The binder covers a mostly helical surface of a DUF4219 domain-containing protein from Chlorella variabilis. Charged side chains cluster at one end of this patch, and the rest mixes hydrophobic and polar groups from helices and a neighboring loop. The binder is a nanobody, numbered sequentially along its chain rather than by an antibody scheme. The structures and outcomes here are computed predictions, and none has been measured.

Target sequence: MTTDGTSGISVERLDWNNYPAWAANMKFFLTTKKCWHMVIHTEPAANAEDRKADELALSYIGLCVKPVHQPTILRCTTSNQAWTTLQETFAAKTFARKLQLRRDLNSLKMC

Starting nanobody: QVQLVESGGGLVQPGRSLRLSCAASGYDFSGYGMAWYRQAPGKQRELVASILSNGEPIYADSVKGRFTISRDNGKNTVYLQMNSLKPEDTAVYYCNVLGRDYWGQGTQVTVSS

Computed backbone of the complex, before any changes:
């Protein structure tokens, strides 16, 4: 799903098979929106300009996550928290899903 | 304490319009962005639109061109004008203070012939 065509960058919505590409593309997109600095900022926004940048980043991250995964970030209060939570969840789920698929394939030994 | 009260929902035919309102109290409304989320039956909440603290609107692609988010800092109210409504817009609509875990109780929008 394209979040803003004016920047010339489109970001597919996050699902558990596309995290590395999603993260790279989202970083570039948020950089073009001048709000990436708040995604990597671990402390609360110190002024109105940084709060606005954090709101922008949080909104775009939220729009670029498939609805089925919204509960993962719904209660996050900063873009850093949302980003970190998605990284922890989707890197682990990608590995766990690959492991589960390998386990399922082995259980079809009769075929 | 922070309170958000949504209103303006209802049952409408496809192609019609509704205007949702969210009255906010208990915090510095003008200092924070606001958002509308929706939750269809059996689905998770999804972001529909945000309006940043500076008034800049952001929309999901599914509603862009049909919905307009706006705010009135004098009335501590955020609005969602929903035009050209479709059955897939049927949901409970919630307002939210961006970057805070504060939510309203929701208002039902049903788009059905």
């Amino acid at each position: 799903m394209t979040t803003d065509g004016t920047s010339g960058i489109s970001v597919e919505r996050l699902d558990w098979n596309n995290y590395p590409a999603w993260a790279a593309n989202m970083k570039f997109f948020l950089t073009t929106k001048k709000c990436w600095h708040m995604v990597i900022h671990t402390e609360p926004a110190a002024n109105a300009e940084d709060r606005k940048a954090d709101e922008l980043a949080l909104s775009y991250i939220g729009l670029c996550v498939k609805p089925v995964h919204q509960p993962t970030i719904l209660r996050c209060t900063t873009s850093n928290q949302a980003w970190t939570t998605l990284q922890e969840t989707f890197a682990a789920k990608t590995f766990a899903r690959k492991l589960q698929l390998r386990r399922d394939l082995n259980s079809l030994k009769m075929c | 304490q922070v309170q958000l009260v949504e209103s303006g929902g209802g049952l409408v035919q496809p192609g019609r319009s509704l205007r949702l309102s969210c009255a906010a109290s208990g915090y510095d409304f003008s200092g924070y962005g606001m958002a509308w989320y929706r939750q269809a039956p059996g689905k998770q909440r999804e972001l529909v639109a945000s309006i940043l603290s500076n008034g800049e609107p952001i929309y999901a692609d599914s509603v862009k061109g049909r919905f307009t988010i706006s705010r009135d800092n004098g009335k501590n109210t955020v609005y969602l004008q929903m035009n050209s409504l479709k059955p897939e817009d049927t949901a409970v609509y919630y307002c939210n203070v961006l970057g805070r875990d504060y939510w309203g109780q929701g208002t039902q929008v049903t788009v059905s012939s």

Initially, the nanobody's CDR1 and CDR2 loops face target R51, K52, E55 and L56, CDR3 reaches target E55 and R75, and the framework lies across target residues from S59 to L74. Mutations always refer to the nanobody. Each mutant is built on and compared with the reference, the best design so far, beginning with the starting sequence.

L52V shortens a CDR2 leucine that rests against target K52, E55 and L56. The prediction is essentially unchanged, and the leucine stays. Valine loses touch with K52 but still meets the other two, which apparently suffices.

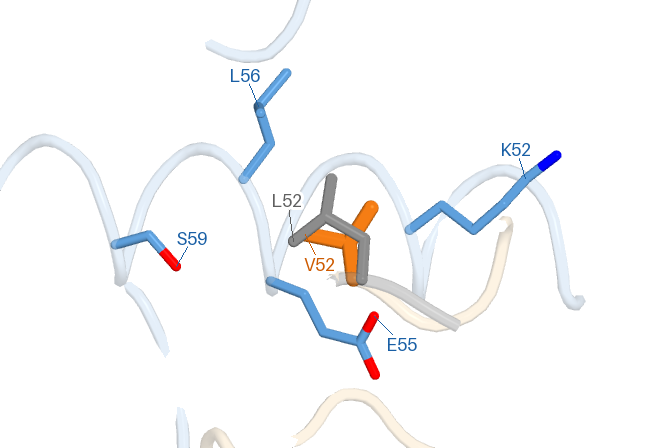
L52V beside target K52, E55, L56 and S59, with the old side chain in gray, the new one in orange and target residues in blue. Here and below, any dashes link polar atoms that lie close in one sampled model; a bond that most other predictions lack is treated as absent in the text.

G31S+N54D+R100K changes all three loops. G31 hydrogen-bonds through its backbone to target R51, N54 lies against target K52, and R100 only grazes target T77. The modelled interface improves, and this mutant becomes the reference. S31 and K100 behave like their predecessors, while nanobody D54 adds a salt bridge to K52. Pairing an acid with that lysine is the likeliest source of the gain, though the mutations arrive together and none can claim it alone.

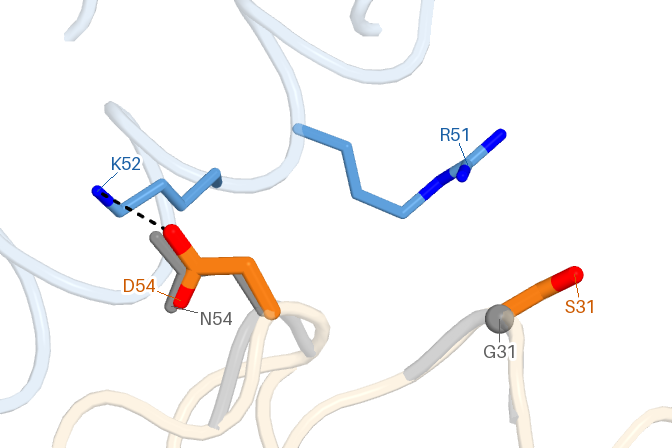
G31S and N54D with target R51 and K52.

S31H puts a ring on the CDR1 residue whose backbone bonds to target R51. The calculation is indifferent, so serine remains. Histidine makes the same bond, which needs no particular side chain.

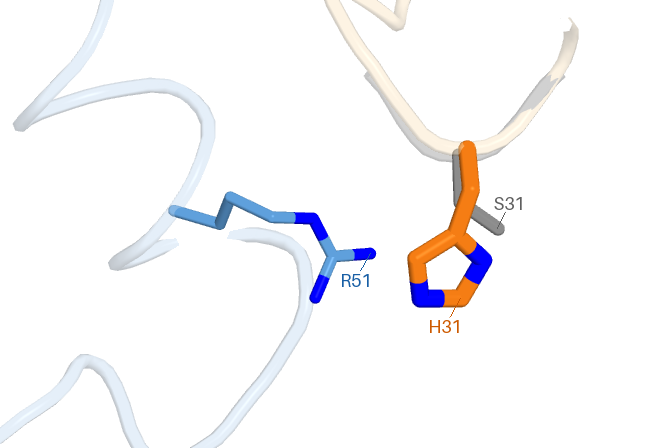
S31H next to target R51.

S53H replaces a CDR2 serine that hydrogen-bonds to target E55 through both backbone and side chain. Predicted binding holds level, and the mutation is not kept. Histidine preserves both bonds and also leans on target R51, K52 and E55, but the extra contact brings no evident benefit.

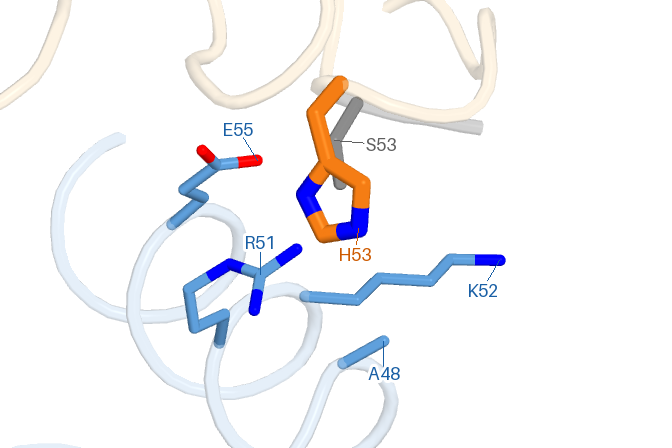
S53H among target A48, R51, K52 and E55.

G33N gives a side chain to the CDR1 glycine whose backbone bonds to target E55. The result is a large predicted loss. The nanobody can no longer be placed reliably, so there are no new contacts to read. Glycine may allow a close approach or backbone shape that asparagine cannot.

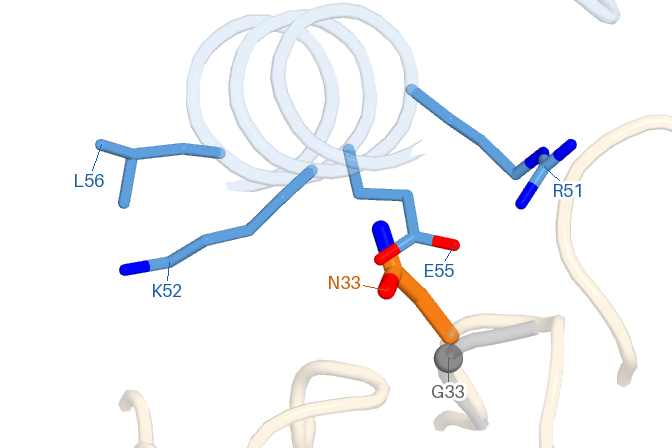
G33N laid onto the reference's pose, near target R51, K52, E55 and L56.

G33H tries histidine at that same point of contact with target E55. It is strongly disfavored by the calculation. Again no dependable binding geometry emerges, consistent with a shortage of room.

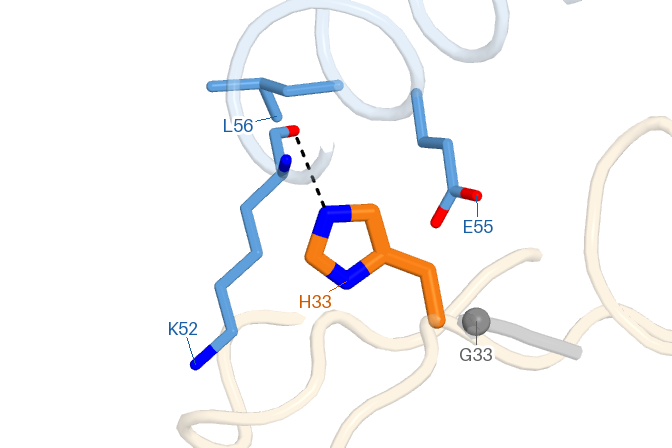
G33H with target K52, E55 and L56.

S53K exchanges the serine doubly bonded to target E55 for a lysine. This mutant is predicted to bind more weakly. Despite its opposite charge, lysine hardly reaches E55. Both hydrogen bonds disappear, as does the one from nanobody S31 to target R51, although framework E46 gains contact with target P67. Since histidine kept the E55 bonds and was tolerated, these bonds probably matter more than side-chain size.

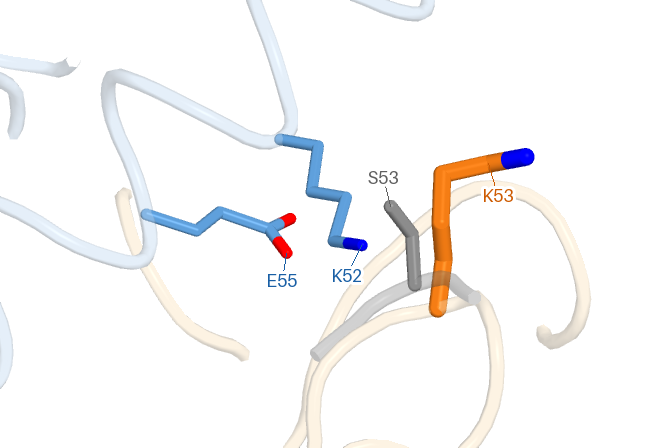
S53K near target K52 and E55.

Y32R+D54P+E56H alters the tyrosine lying against target R51 and both acids that form salt bridges with target K52. The modelled interface deteriorates sharply. R32 brings positive charge close to R51, P54 touches K52 without a salt bridge, H56 makes no lasting contact, and the S31 backbone bond is lost. Repulsion and the missing charge pairs plausibly combine, but their shares cannot be separated.

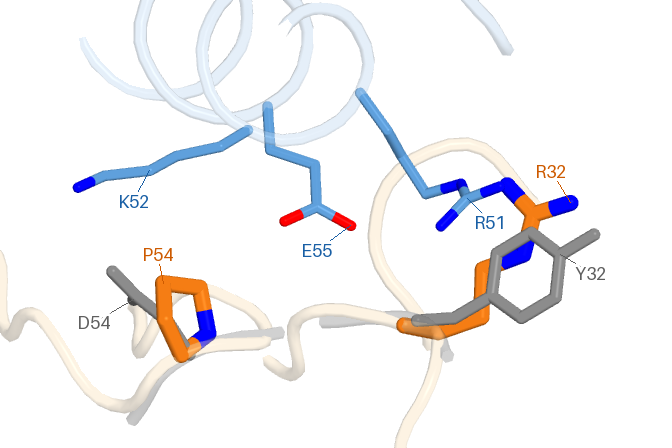
Y32R and D54P with target R51, K52 and E55.

Y32W enlarges the aromatic residue resting on target R51. There is no appreciable predicted change, and tyrosine is retained. Tryptophan lies against the arginine too, suggesting that either flat ring suits this spot.

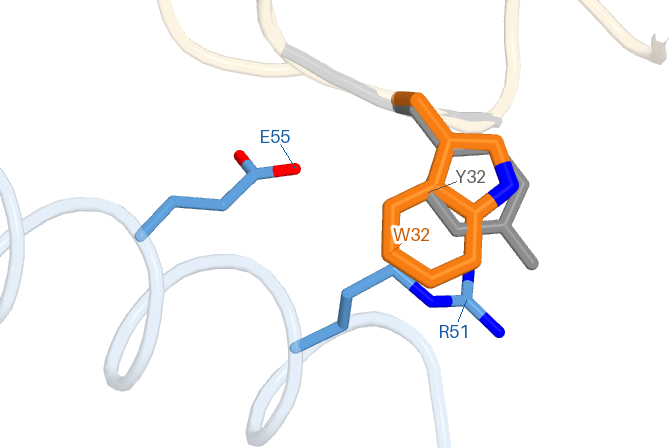
Y32W beside target R51 and E55.

G33R places a long, basic side chain on the glycine bonded to target E55. The mutant is predicted to bind much more weakly. Arginine touches target E55 and L58 and hydrogen-bonds to target S59, but the backbone bond is gone. Framework Y37, Q44 and L47 lose their respective contacts with target L74, P71 and S59, while new ones appear at target L63 and P67. Accommodating the arginine seems to shift the whole nanobody.

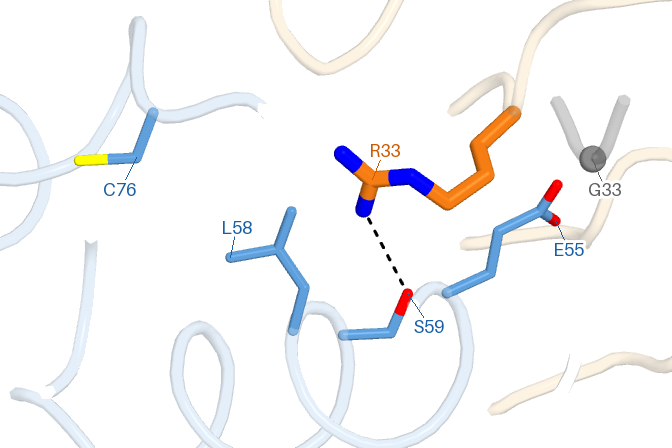
G33R among target E55, L58, S59 and C76.

Y32R+D54P+Y59W changes the tyrosine on target R51, the aspartate paired with target K52, and a CDR2 tyrosine that just brushes target L63. The calculation disfavors it. R32 forms a salt bridge with target E55 but sits near the like charge of R51, while P54 and W59 make only marginal contact. Both salt bridges to K52 and both bonds from nanobody S53 to E55 vanish. One new charge pair and some added contact at target L63 and P67 apparently cannot repay those losses.

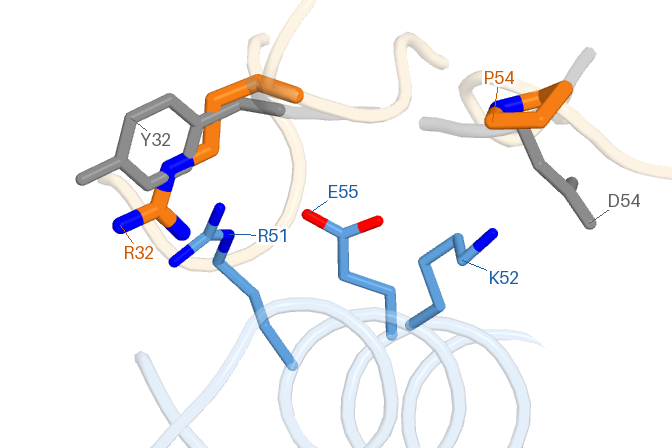
Y32R and D54P near target R51, K52 and E55.

G99L adds a hydrophobic side chain to a CDR3 glycine that scarcely touches target L58 and T77. It is favored by the calculation and becomes the new reference. Leucine settles against target R51, D54, E55 and T77, probably filling space that glycine left empty. Even charged residues offer carbon atoms for a leucine to rest on.

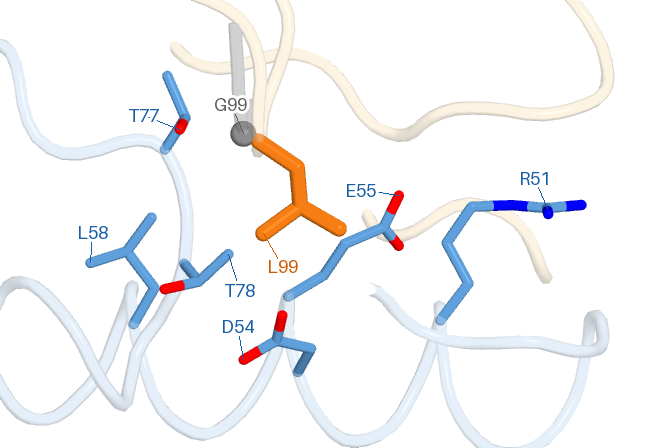
G99L surrounded by target R51, D54, E55, L58, T77 and T78.

S53H, now on the L99 background, again replaces the serine bonded to target E55. The outcome is a predicted tie, leaving serine in place. Histidine keeps a backbone bond to E55, bonds to the backbones of target A48 and K52, and touches all three plus R51. These additions may simply offset the lost side-chain bond to E55.

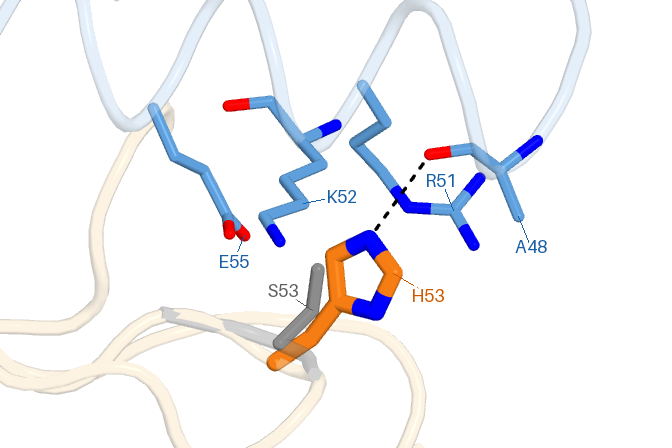
S53H on the L99 background, with target A48, R51, K52 and E55.

E56Q removes the charge from one of the two CDR2 acids paired with target K52. Predicted binding is about the same, and glutamate stays. Glutamine hydrogen-bonds to the lysine instead, which may be enough while nanobody D54 supplies a negative charge.

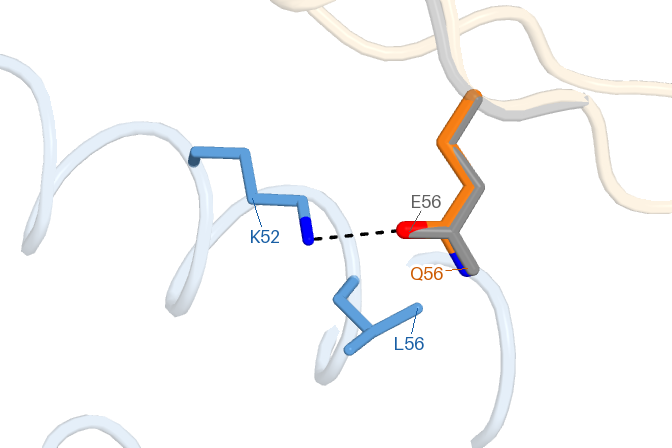
E56Q next to target K52 and L56.

S31R introduces a positive charge where the backbone bonds to target R51. The calculation shows no preference, so the reference stands. The bond survives and the two arginines touch, their contact perhaps balancing their repulsion.

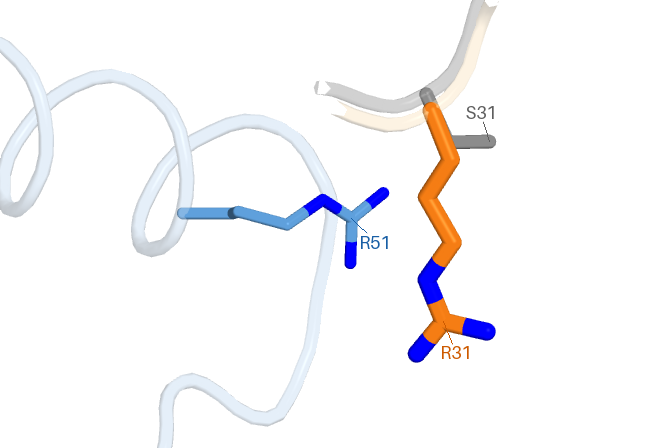
S31R alongside target R51.

D54N+L98P+L99F changes the aspartate paired with target K52, the leucine on target E55, and the leucine against target R51, D54, E55 and T77. A large predicted loss follows. No trustworthy arrangement of the complex is found. The missing charge, proline's backbone constraint and the bulkier ring could each contribute.

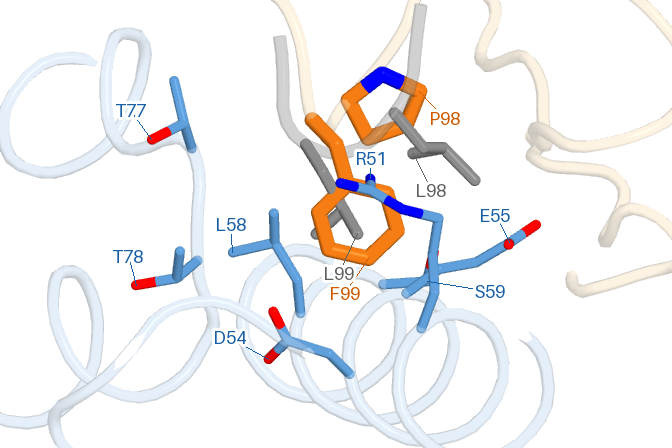
L98P and L99F with target R51, D54, E55, L58, S59, T77 and T78.

K100R restores the original arginine at a position that only skims target T77. The modelled interface is no better or worse, and lysine is kept. Arginine is just as peripheral, suggesting that R100K contributed little to the earlier gain.

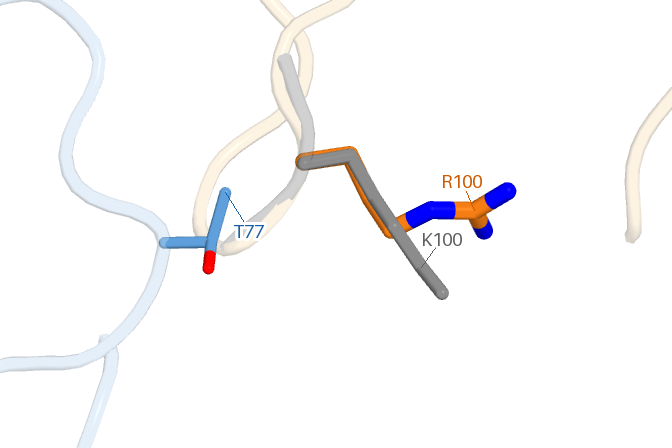
K100R near target T77.

G33S+L52A+K100R alters the glycine bonded to target E55, the leucine on target K52, E55 and L56, and the lysine near target T77. It is heavily disfavored by the calculation. S33 keeps the backbone bond and adds a side-chain bond to E55, but A52 and R100 have no stable contact. Nanobody S53 loses both bonds to E55, and E56 no longer rests against K52. Since K100R alone is neutral, suspicion falls on crowding at 33, a gap at 52, or both.

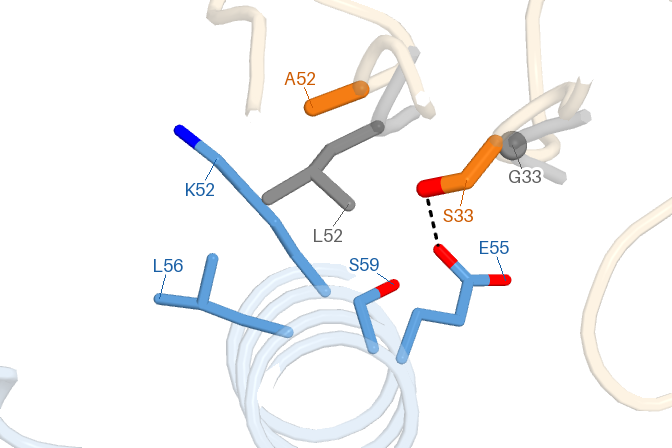
G33S and L52A with target K52, E55, L56 and S59.

L99F alone swaps in a ring for the leucine against target R51, D54, E55 and T77. The modelled interface deteriorates markedly. Phenylalanine gives up R51 and reaches target L58 and T78, while nanobody R45 and E56 lose their packing against target L74 and K52, respectively. The ring seems to fit only by disturbing distant contacts, and it may explain much of the loss with D54N+L98P+L99F.

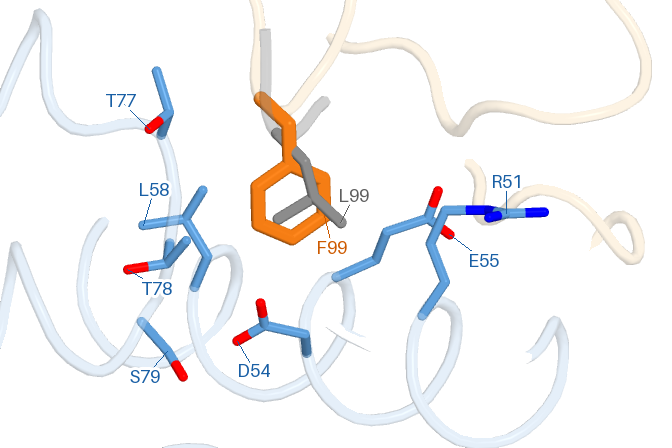
L99F among target R51, D54, E55, L58, T77, T78 and S79.

The best design overall is G31S+N54D+G99L+R100K. Its interface is modelled with confidence, and it is predicted to bind much more tightly than the starting nanobody.

Final nanobody: QVQLVESGGGLVQPGRSLRLSCAASGYDFSSYGMAWYRQAPGKQRELVASILSDGEPIYADSVKGRFTISRDNGKNTVYLQMNSLKPEDTAVYYCNVLLKDYWGQGTQVTVSS

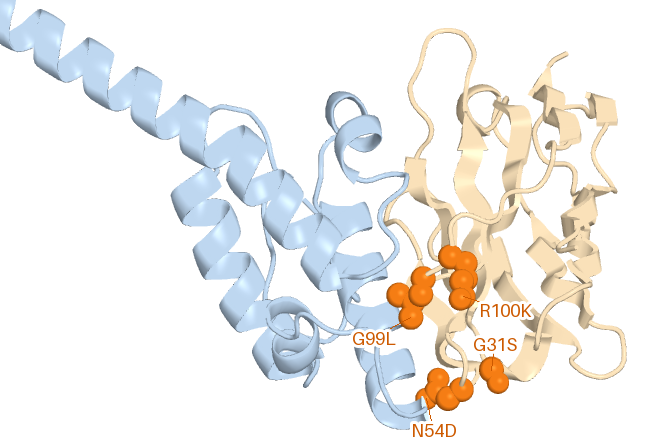
The final complex, with the target in pale blue, the nanobody in pale orange and the side chains that differ from the start as orange spheres.

The predictions favor a binder that fits closely around target R51, K52 and E55. For E55, that means glycine at nanobody position 33 and a residue at 53 that preserves hydrogen bonding, such as serine or histidine. Target K52 is best matched by aspartate at 54, with glutamate or glutamine at 56, and target R51 by an aromatic ring at 32. Medium hydrophobic side chains suit the spaces between: leucine or valine at 52, and leucine at 99. Positions 31 and 100 are permissive.

Elsewhere, nanobody Y37, R45 and W103 cover target L74, Q44 and L47 extend the framework contact, and D101 pairs with target R75, though no mutant tests these directly. The calculations argue against any tested side chain at 33, lysine at 53, phenylalanine at 99, and combinations that put arginine at 32 while removing the acid at 54. New local contacts tend to be a poor trade when they cost established ones elsewhere.